# Design review: a minibinder against ribonuclease VapC

The target is ribonuclease VapC, from Archaea; the sequence shown may be one domain of it.

Target sequence: MRCLDSTFLIDLLKGDDAAAAKMRELESLGETVSLPAPCLAEVLLGAHFKGGDLLRDTLDVVARLDVLEVDAAVAGEAGRLGAELLRRGQSLPTTDLLIAAATRLSGQVLVTRDTDFARIPGLAIEGY

Starting binder, the first template: QRRRPLTPEEERNAEIARRKLEEAERAGAPESVLATYSWMASDGGSDDPKTFAGIAMAARMFSPQNVSPEERRRRLAYYRELAQ

Predicted complex (target, then binder):
Amino acid sequence: MRCLDSTFLIDLLKGDDAAAAKMRELESLGETVSLPAPCLAEVLLGAHFKGGDLLRDTLDVVARLDVLEVDAAVAGEAGRLGAELLRRGQSLPTTDLLIAAATRLSGQVLVTRDTDFARIPGLAIEGY
Amino acid sequence: QRRRPLTPEEERNAEIARRKLEEAERAGAPESVLATYSWMASDGGSDDPKTFAGIAMAARMFSPQNVSPEERRRRLAYYRELAQ
Repeated sequence: MRCLDSTFLIDLLKGDDAAAAKMRELESLGETVSLPAPCLAEVLLGAHFKGGDLLRDTLDVVARLDVLEVDAAVAGEAGRLGAELLRRGQSLPTTDLLIAAATRLSGQVLVTRDTDFARIPGLAIEGY
Repeated sequence: QRRRPLTPEEERNAEIARRKLEEAERAGAPESVLATYSWMASDGGSDDPKTFAGIAMAARMFSPQNVSPEERRRRLAYYRELAQ
């Protein structure tokens, strides 16, 4: 199972060729996809801002998507990771920490073009 | 690129988003923030063939077994109410 981040889903919804090619690859492999809740918030901010038919179509799509929730376990792991990275001078925004924690605790691979996620130990990452 | 002209409101919103994107780029914001503002500034919509293809592809990949039918209906009702 693959976990999509905001960069991937937005690129896909914009018709980006690399995102489309990656999604076709995942489909051919029989992979299913999920989205961390913080990424859902970012995508819906953009969809609501644009409005109209794009908003309605985006809402219909994300309503079917498996969303990785931010519960207390995810929040606790994000806090632990954030403190560790801060001590190493490699701090990340809290939203990225929540995304990474949700993905890692679910045992999934994060599909993203954001290279900053490489700072997270034990996070499996795929580019596109 | 564009299928139709933007309305005046859409043009104003696109300009807001372009200014935010420029500010975020200068500030070194995360890639997800840059992607969001870039999307908000774009003139593409569901009638764009590439956007339509992306939406269709996403819809095929989503598994209904991972989200209960009750939860899906609740999300659809909630999201549709917010869109009004």

Structures and binding effects alike are computed from models here, and no experiment has yet tested them.

## 1. p.Ile16Val

The p.Ile16Val variant is predicted to bind the target about as well as the template. Ile16 sits on the binder's first helix, where its side chain rests against the target's Phe49. Val16 keeps that contact. Valine is slightly smaller but just as greasy, which probably explains why so little changes. The template stays as it was, with Ile16.

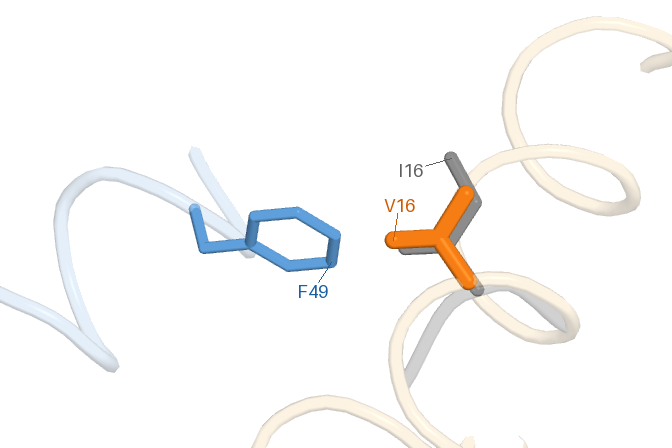
Close-up of p.Ile16Val beside the target's Phe49, with the old side chain in gray, the new one in orange and the target's residues in blue. These views use one predicted model apiece and draw its polar contacts as dashes; the text follows the consensus of the predictions, so the two can differ.

## 2. p.Lys50Ala and p.Ala58Gly

Swapping in p.Lys50Ala and p.Ala58Gly is expected to leave an equally good binder of the target. Both positions are on the binder's third helix. Lys50 lies against the target's Gly15 and forms a salt bridge with its Asp17; Ala50 gives up the salt bridge and only grazes Leu13, Lys14 and Gly15. Ala58 has light contact with the target's Leu12, Met23 and Val61, while Gly58 lightly touches Val61 and Arg64. The lost salt bridge may have been worth little, though a paired design cannot rule out compensation. Neither mutation is carried forward.

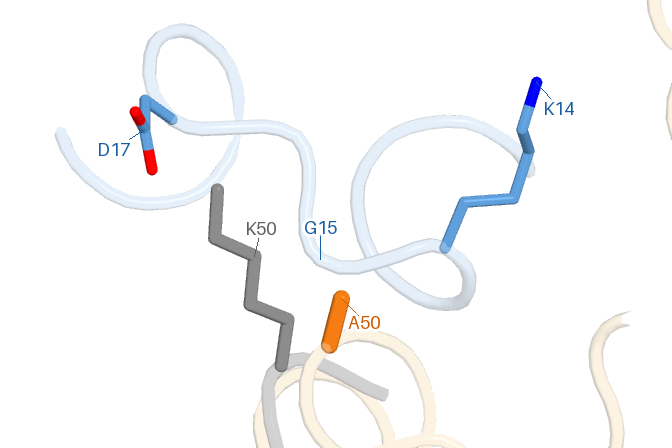
Close-up of p.Lys50Ala with the target's Lys14, Gly15 and Asp17.

## 3. p.Thr36Val

With p.Thr36Val, the binder appears in the model to bind the target more tightly. Residue 36 is on the second helix, facing the target. Thr36 makes only glancing contact with the target's Ile10, Glu42, Leu45 and Gly46, whereas Val36 settles firmly against Ile10 and Glu42. Valine swaps a hydroxyl for a methyl group, and that extra greasiness plausibly suits a neighbor like Ile10. Some contacts shift elsewhere: the binder's Phe62 gains Leu12, while its Ala35 loses Ile10. As the only mutation here, p.Thr36Val can take the credit for the predicted gain, and it enters the template.

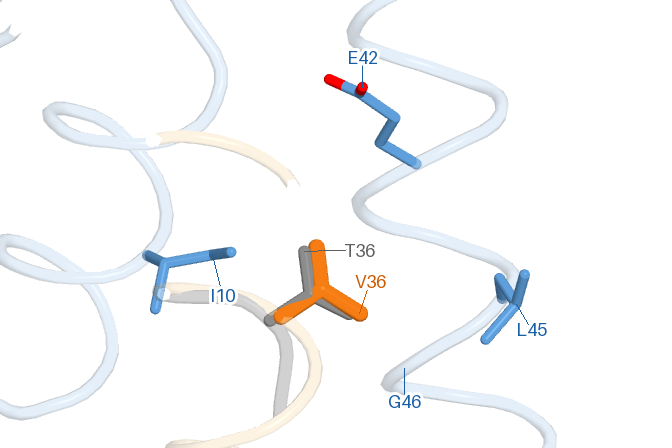
Close-up of p.Thr36Val with the target's Ile10, Glu42, Leu45 and Gly46.

## 4. p.Arg75Lys

In silico, p.Arg75Lys should not alter affinity for the target. Arg75, on the fourth helix, hydrogen-bonds through its side chain to the backbone of the target's Leu65. Lys75 still reaches that backbone, adds a hydrogen bond to the backbone of Ala63, and lies against Ala63 as well. Both side chains are long, positively charged hydrogen-bond donors, so one can probably stand in for the other. The binder's Asn66 loses its contacts with the target's Asp66, at no visible cost. The template keeps Arg75.

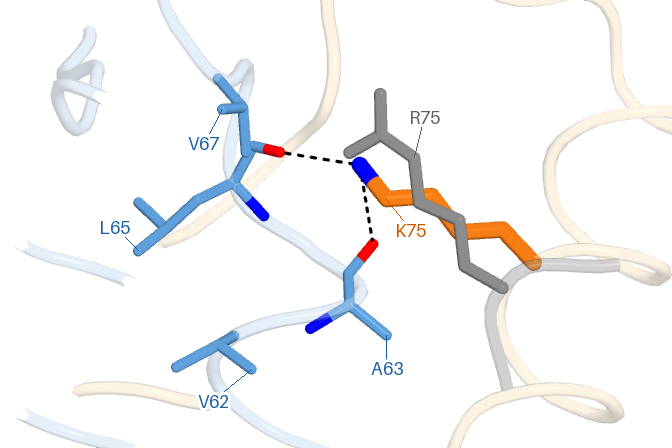
Close-up of p.Arg75Lys with the target's Val62, Ala63, Leu65 and Val67.

## 5. p.Val33Arg

p.Val33Arg is predicted to leave binding to the target unchanged. Val33 is on the second helix but has no lasting contact with the target, and Arg33 finds none either. Even a change from a small greasy side chain to a long charged one probably matters little where the target is out of reach. Asn66 of the binder again lets go of the target's Asp66 without a predicted penalty. Val33 remains in the template.

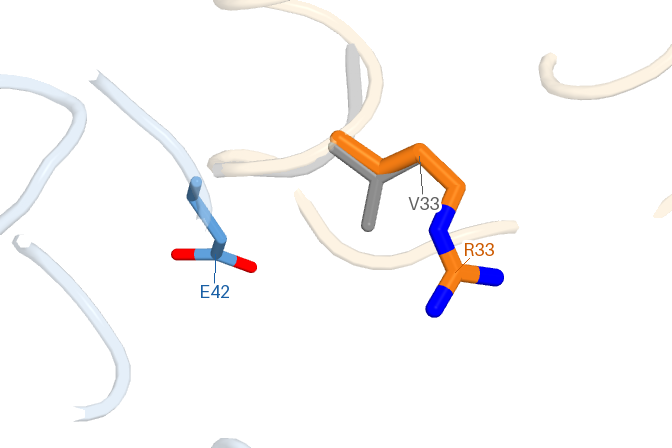
Close-up of p.Val33Arg with the target's Glu42.

## 6. p.Thr51Ser and p.Arg80Tyr

The p.Thr51Ser and p.Arg80Tyr variant is predicted to bind the target much worse. Thr51, on the third helix, brushes the target's Leu13, Lys14 and Leu54; Ser51 keeps only the first two. On the fourth helix, Arg80 lightly touches the target's Leu59, and Tyr80 rests against it more fully. On contacts alone, nothing here accounts for so large a predicted drop. Asn66 does lose the target's Asp66, but that also happens in designs predicted to hold steady. The pair leaves the blame unassigned, and the template is unchanged.

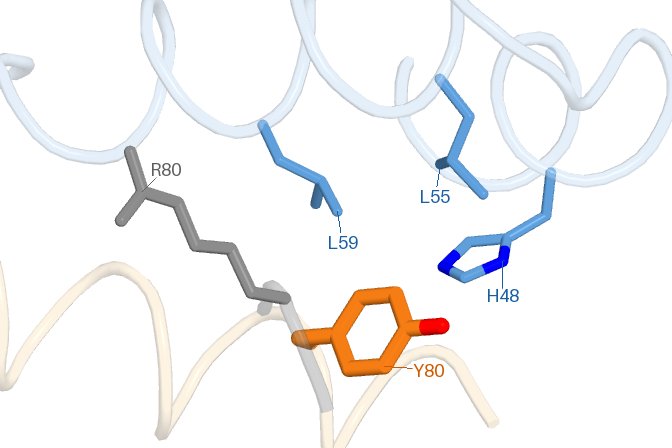
Close-up of p.Arg80Tyr with the target's His48, Leu55 and Leu59, the old binder being laid onto the new pose.

## 7. p.Gly44Glu and p.Lys50Trp

Swapping in p.Gly44Glu and p.Lys50Trp is expected to leave a much weaker binder of the target. Gly44 lies in the loop after the second helix, and its backbone hydrogen-bonds to the target's Lys50; Glu44 retains that bond. The binder's own Lys50 loses its place against the target's Gly15 and its salt bridge with Asp17, and Trp50 merely skims Lys14 and Gly15. Nearby, the binder's Ser46 drops its hydrogen bonds to Asp57 and to the backbone of Asp53. Since p.Lys50Ala also gave up the salt bridge without a predicted loss, the bulk of tryptophan is a likelier problem, though p.Gly44Glu could share the blame. Neither mutation is kept.

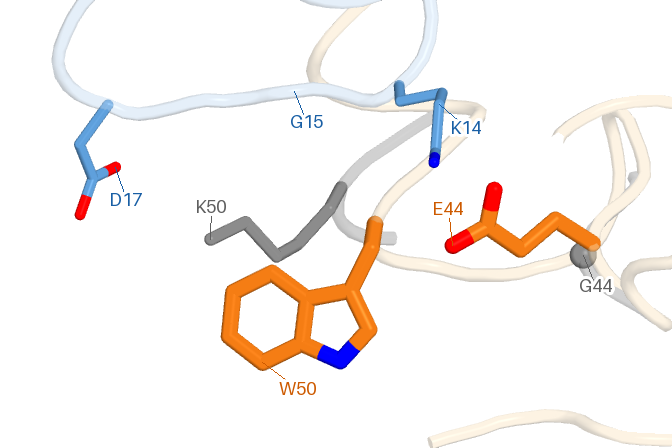
Close-up of p.Lys50Trp and p.Gly44Glu with the target's Lys14, Gly15 and Asp17.

## 8. p.Glu31Asp, p.Ser38Gln, p.Ala58Lys and p.Ala83Leu

With p.Glu31Asp, p.Ser38Gln, p.Ala58Lys and p.Ala83Leu, the binder appears in the model to bind the target far less tightly. In the template, Glu31 forms a salt bridge with the target's Arg113 and touches Asp114, while Ser38 brushes Lys14. Ala58 sits against Val61, and Ala83 against Leu55. The model cannot place the variant reliably, so its new contacts are unknown. One suspect is Lys58, which puts a charge where a small side chain met greasy Val61, but four mutations arrive together and none is isolated. The template carries on without them.

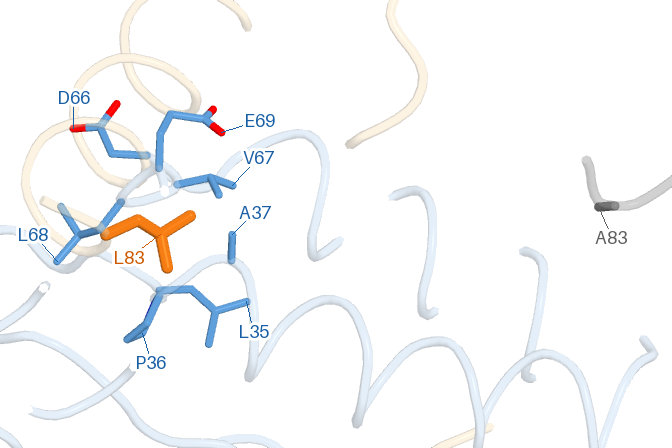
Close-up of p.Ala83Leu laid onto the earlier design's pose, with the target's Leu35, Pro36, Ala37, Asp66, Val67, Leu68 and Glu69.

## 9. p.Met40Ser and p.Arg75Val

In silico, p.Met40Ser and p.Arg75Val together should sharply lower affinity for the target. Met40, on the second helix, nestles against the target's Leu45, Gly46 and Phe49. Arg75, on the fourth, hydrogen-bonds to the backbone of Leu65. The variant has no dependable modelled placement, so the replacement contacts cannot be read. Serine is small and polar, a poor substitute for methionine beside leucine and phenylalanine, and valine cannot make arginine's side-chain hydrogen bond. Either loss could contribute, and this design does not separate them. Met40 and Arg75 both stay.

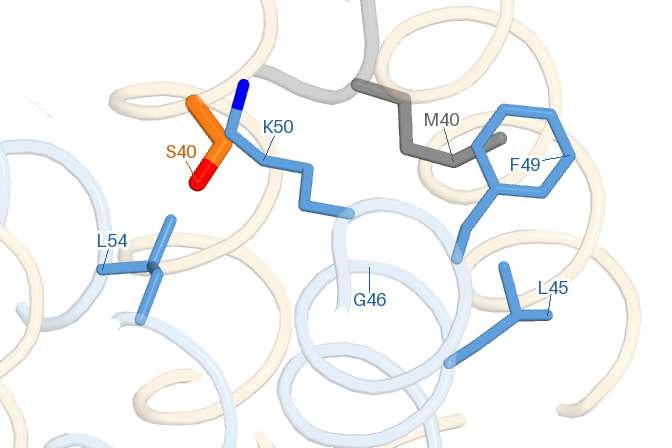
Close-up of p.Met40Ser laid onto the earlier design's pose, with the target's Leu45, Gly46, Phe49, Lys50 and Leu54.

## 10. p.Pro64Ala

p.Pro64Ala is predicted to leave binding to the target unchanged. Pro64 is in the loop between the third and fourth helices and barely meets the target's Arg64; Ala64 has no lasting contact. Around it, the binder's Gln65 gains a hydrogen bond to the backbone of the target's Val33, while Asn66 loses Asp66 and Met57 loses Met23. With so little contact at position 64 to begin with, a neutral prediction is unsurprising. The template retains Pro64.

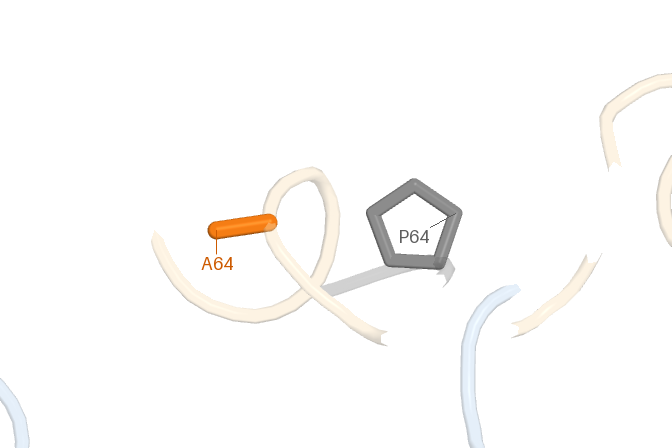
Close-up of p.Pro64Ala with the old binder laid onto the new pose, no target residue being near enough to draw.

## 11. p.Ala59Lys and p.Arg72Tyr

The p.Ala59Lys and p.Arg72Tyr variant is predicted to bind the target better. Ala59, on the third helix, contributes a backbone hydrogen bond to the target's Arg64. Lys59 keeps it, forms salt bridges with Asp57 and Asp60, and lies along Asp60, Val61 and Arg64. On the fourth helix, Arg72 pairs with Asp60 but also sits close to the like-charged Arg64; Tyr72 hydrogen-bonds to Asp60 and rests on Ala63 and Arg64. The likely benefit is a positive charge moved toward the acidic residues and away from Arg64, though the two mutations are not tested apart. Both join the template.

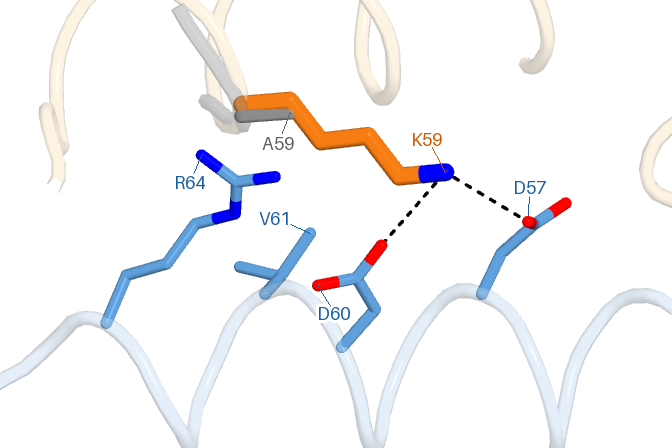
Close-up of p.Ala59Lys with the target's Asp57, Asp60, Val61 and Arg64.

## 12. p.Arg3Lys and p.Ser42Asp

Swapping in p.Arg3Lys and p.Ser42Asp is expected to leave an equally good binder of the target. Residue 3, near the start of the chain, has no lasting target contact as arginine or lysine. Ser42, in the loop after the second helix, hydrogen-bonds to the target's Lys50 through both its backbone and its side chain. Asp42 keeps only the backbone bond. That surviving bond, with a negative charge near lysine, may be enough to hold the prediction level. The template does not change.

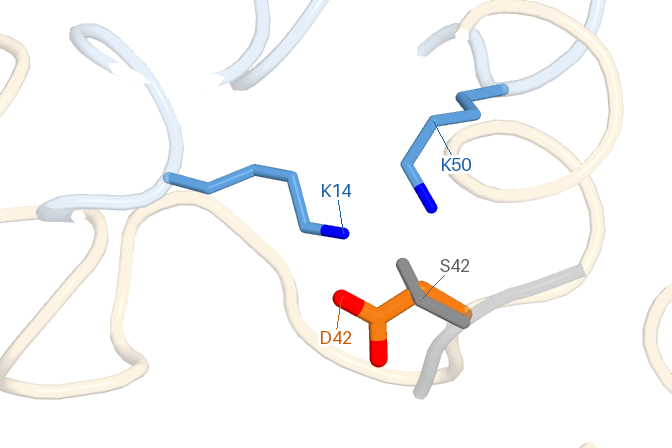
Close-up of p.Ser42Asp with the target's Lys14 and Lys50.

## 13. p.Glu31Ala, p.Lys50Ala, p.Pro64Arg and p.Leu82Arg

With p.Glu31Ala, p.Lys50Ala, p.Pro64Arg and p.Leu82Arg, the binder appears in the model to bind the target more tightly. Glu31, at the start of the second helix, has a salt bridge with the target's Arg113 and a contact with Asp114; Ala31 keeps only the latter. Lys50 rests on Gly15, while Ala50 just grazes Leu13, Lys14 and Gly15. Arg64 of the binder comes near the target's own Arg64, an apparent mismatch. Leu82, on the fourth helix, had no steady contact, and Arg82 barely reaches His48. Removing a negative charge beside Asp114 may help, but the contacts do not clearly explain the gain or isolate its source. All four mutations enter the template.

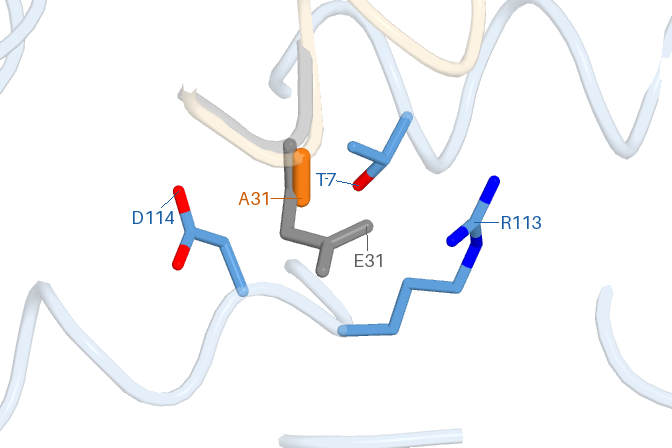
Close-up of p.Glu31Ala with the target's Thr7, Arg113 and Asp114.

## 14. p.Met61Tyr and p.Tyr72Met

In silico, p.Met61Tyr and p.Tyr72Met together should lower affinity for the target. Met61, on the third helix, covers the target's Met23, Arg24 and Glu27; Tyr61 does the same and adds a hydrogen bond to Glu27. Met72 still rests on Ala63 and Arg64 but loses tyrosine's hydrogen bond to Asp60. That lost polar partner is a plausible reason for the decline, although the pairing prevents a firm verdict. Met61 and Tyr72 stay in the template.

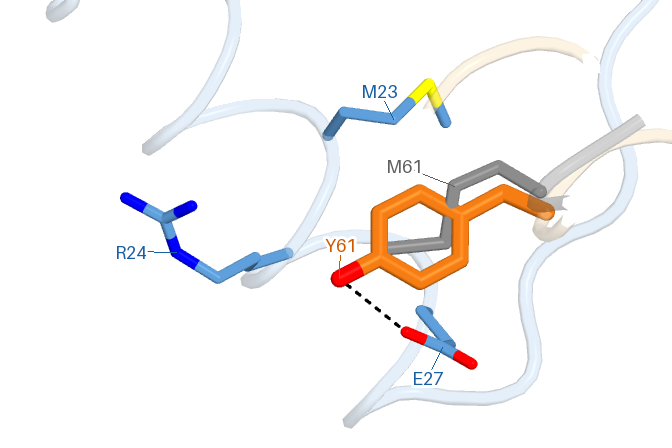
Close-up of p.Met61Tyr with the target's Met23, Arg24 and Glu27.

## 15. p.Trp39Phe, p.Met40Ile, p.Met57Tyr and p.Phe62Leu

p.Trp39Phe, p.Met40Ile, p.Met57Tyr and p.Phe62Leu are together predicted to weaken binding to the target severely. On the second helix, Trp39 spans the target from Ile10 and Leu13 to Lys50 and Leu54; Phe39 loses Lys14, Val43 and Lys50, along with a backbone hydrogen bond to Lys50. Ile40 gives up Leu45 but keeps Gly46 and Phe49. On the third helix, Tyr57 exchanges Arg24 for Leu12 while holding Ala20. In the following loop, Phe62 fills a greasy pocket lined by Leu4, Leu9, Leu12, Met23, Val33, Val61 and Leu65, beside Arg64; Leu62 reaches only Arg64 and Leu65. Smaller side chains at 39 and 62 probably leave greasy surface uncovered, but the individual costs are unknown. The template keeps all four original residues.

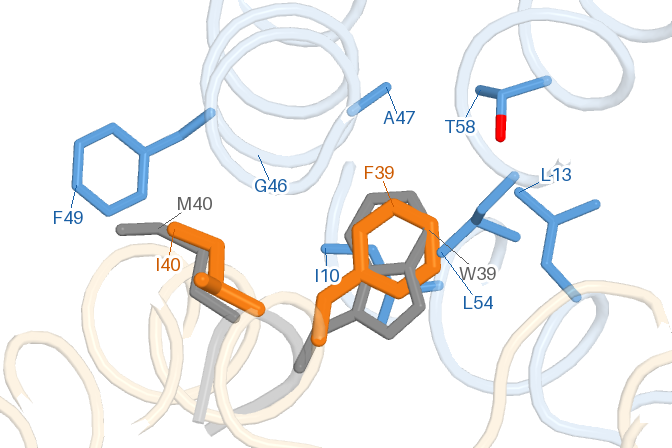
Close-up of p.Trp39Phe and p.Met40Ile with the target's Ile10, Leu13, Gly46, Ala47, Phe49, Leu54 and Thr58.

## 16. p.Ser46Leu and p.Ala83Tyr

The p.Ser46Leu and p.Ala83Tyr variant is predicted to bind the target about as well as the template. Ser46, in the loop before the third helix, hydrogen-bonds to Asp57 and to the backbone of Asp53 and Leu54. Leu46 has no such bonds and only rests against Asp53. Near the end of the fourth helix, Ala83 lightly touches His48, Leu55 and Leu59, while Tyr83 sits firmly on His48 and Leu59. The aromatic contact may offset the lost polar ones, but the two effects are not separated. The template remains as it was.

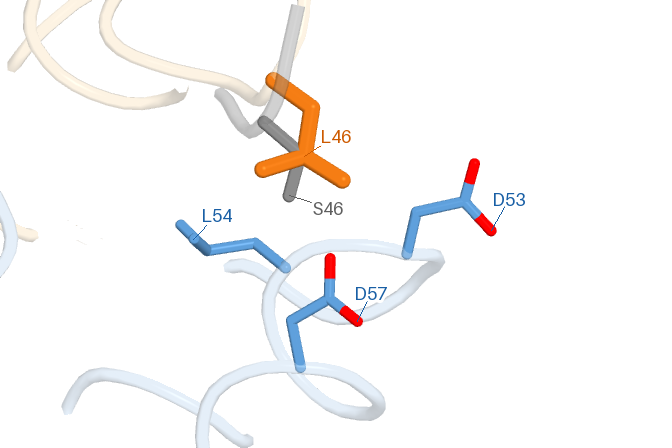
Close-up of p.Ser46Leu with the target's Asp53, Leu54 and Asp57.

## The final design

The best design is the template formed by p.Glu31Ala, p.Lys50Ala, p.Pro64Arg and p.Leu82Arg on top of p.Thr36Val, p.Ala59Lys and p.Arg72Tyr. It is predicted to bind far better than the starting binder.

Final sequence: QRRRPLTPEEERNAEIARRKLEEAERAGAPASVLAVYSWMASDGGSDDPATFAGIAMAKRMFSRQNVSPEEYRRRLAYYRERAQ

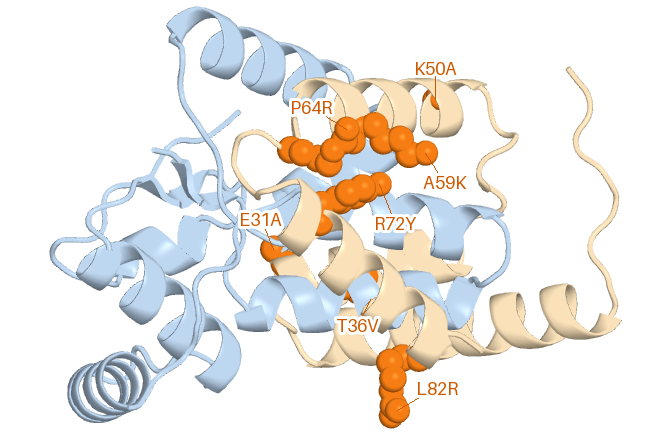
The whole final complex, with the target in pale blue, the binder in pale orange and the side chains that differ from the start as orange spheres.

## What this target wants from a binder

The predictions favor a broad greasy core on the binder, with Trp39, Met40 and Phe62 carrying much of the contact. Smaller or more polar replacements there appear only in designs predicted to be much worse, always in company, so each position's share is uncertain. Position 36 offers the clearest lesson: valine is favored over threonine against Ile10. Position 16 accepts either isoleucine or valine beside Phe49.

Around that core, charge should match the target. Lys59 suits the acidic patch at Asp57 and Asp60, and Tyr72 suits the spot between Asp60 and Arg64, though their gain came jointly. Position 75 wants a long, positively charged hydrogen-bond donor; arginine and lysine are predicted to serve equally, while valine appears only in a failed pair.

Some contacts look dispensable. Alanine at 50 is tolerated, whereas tryptophan there is best avoided pending a test on its own. The salt bridge from Glu31 can go, at least alongside the other changes made with it. Serine and aspartate both appear acceptable at 42, where the backbone bond to Lys50 persists. Positions 3 and 33, away from the target, leave room for changes made for other reasons. Finally, p.Arg80Tyr with p.Thr51Ser is a caution: a design can gain a contact and still be predicted to bind much worse.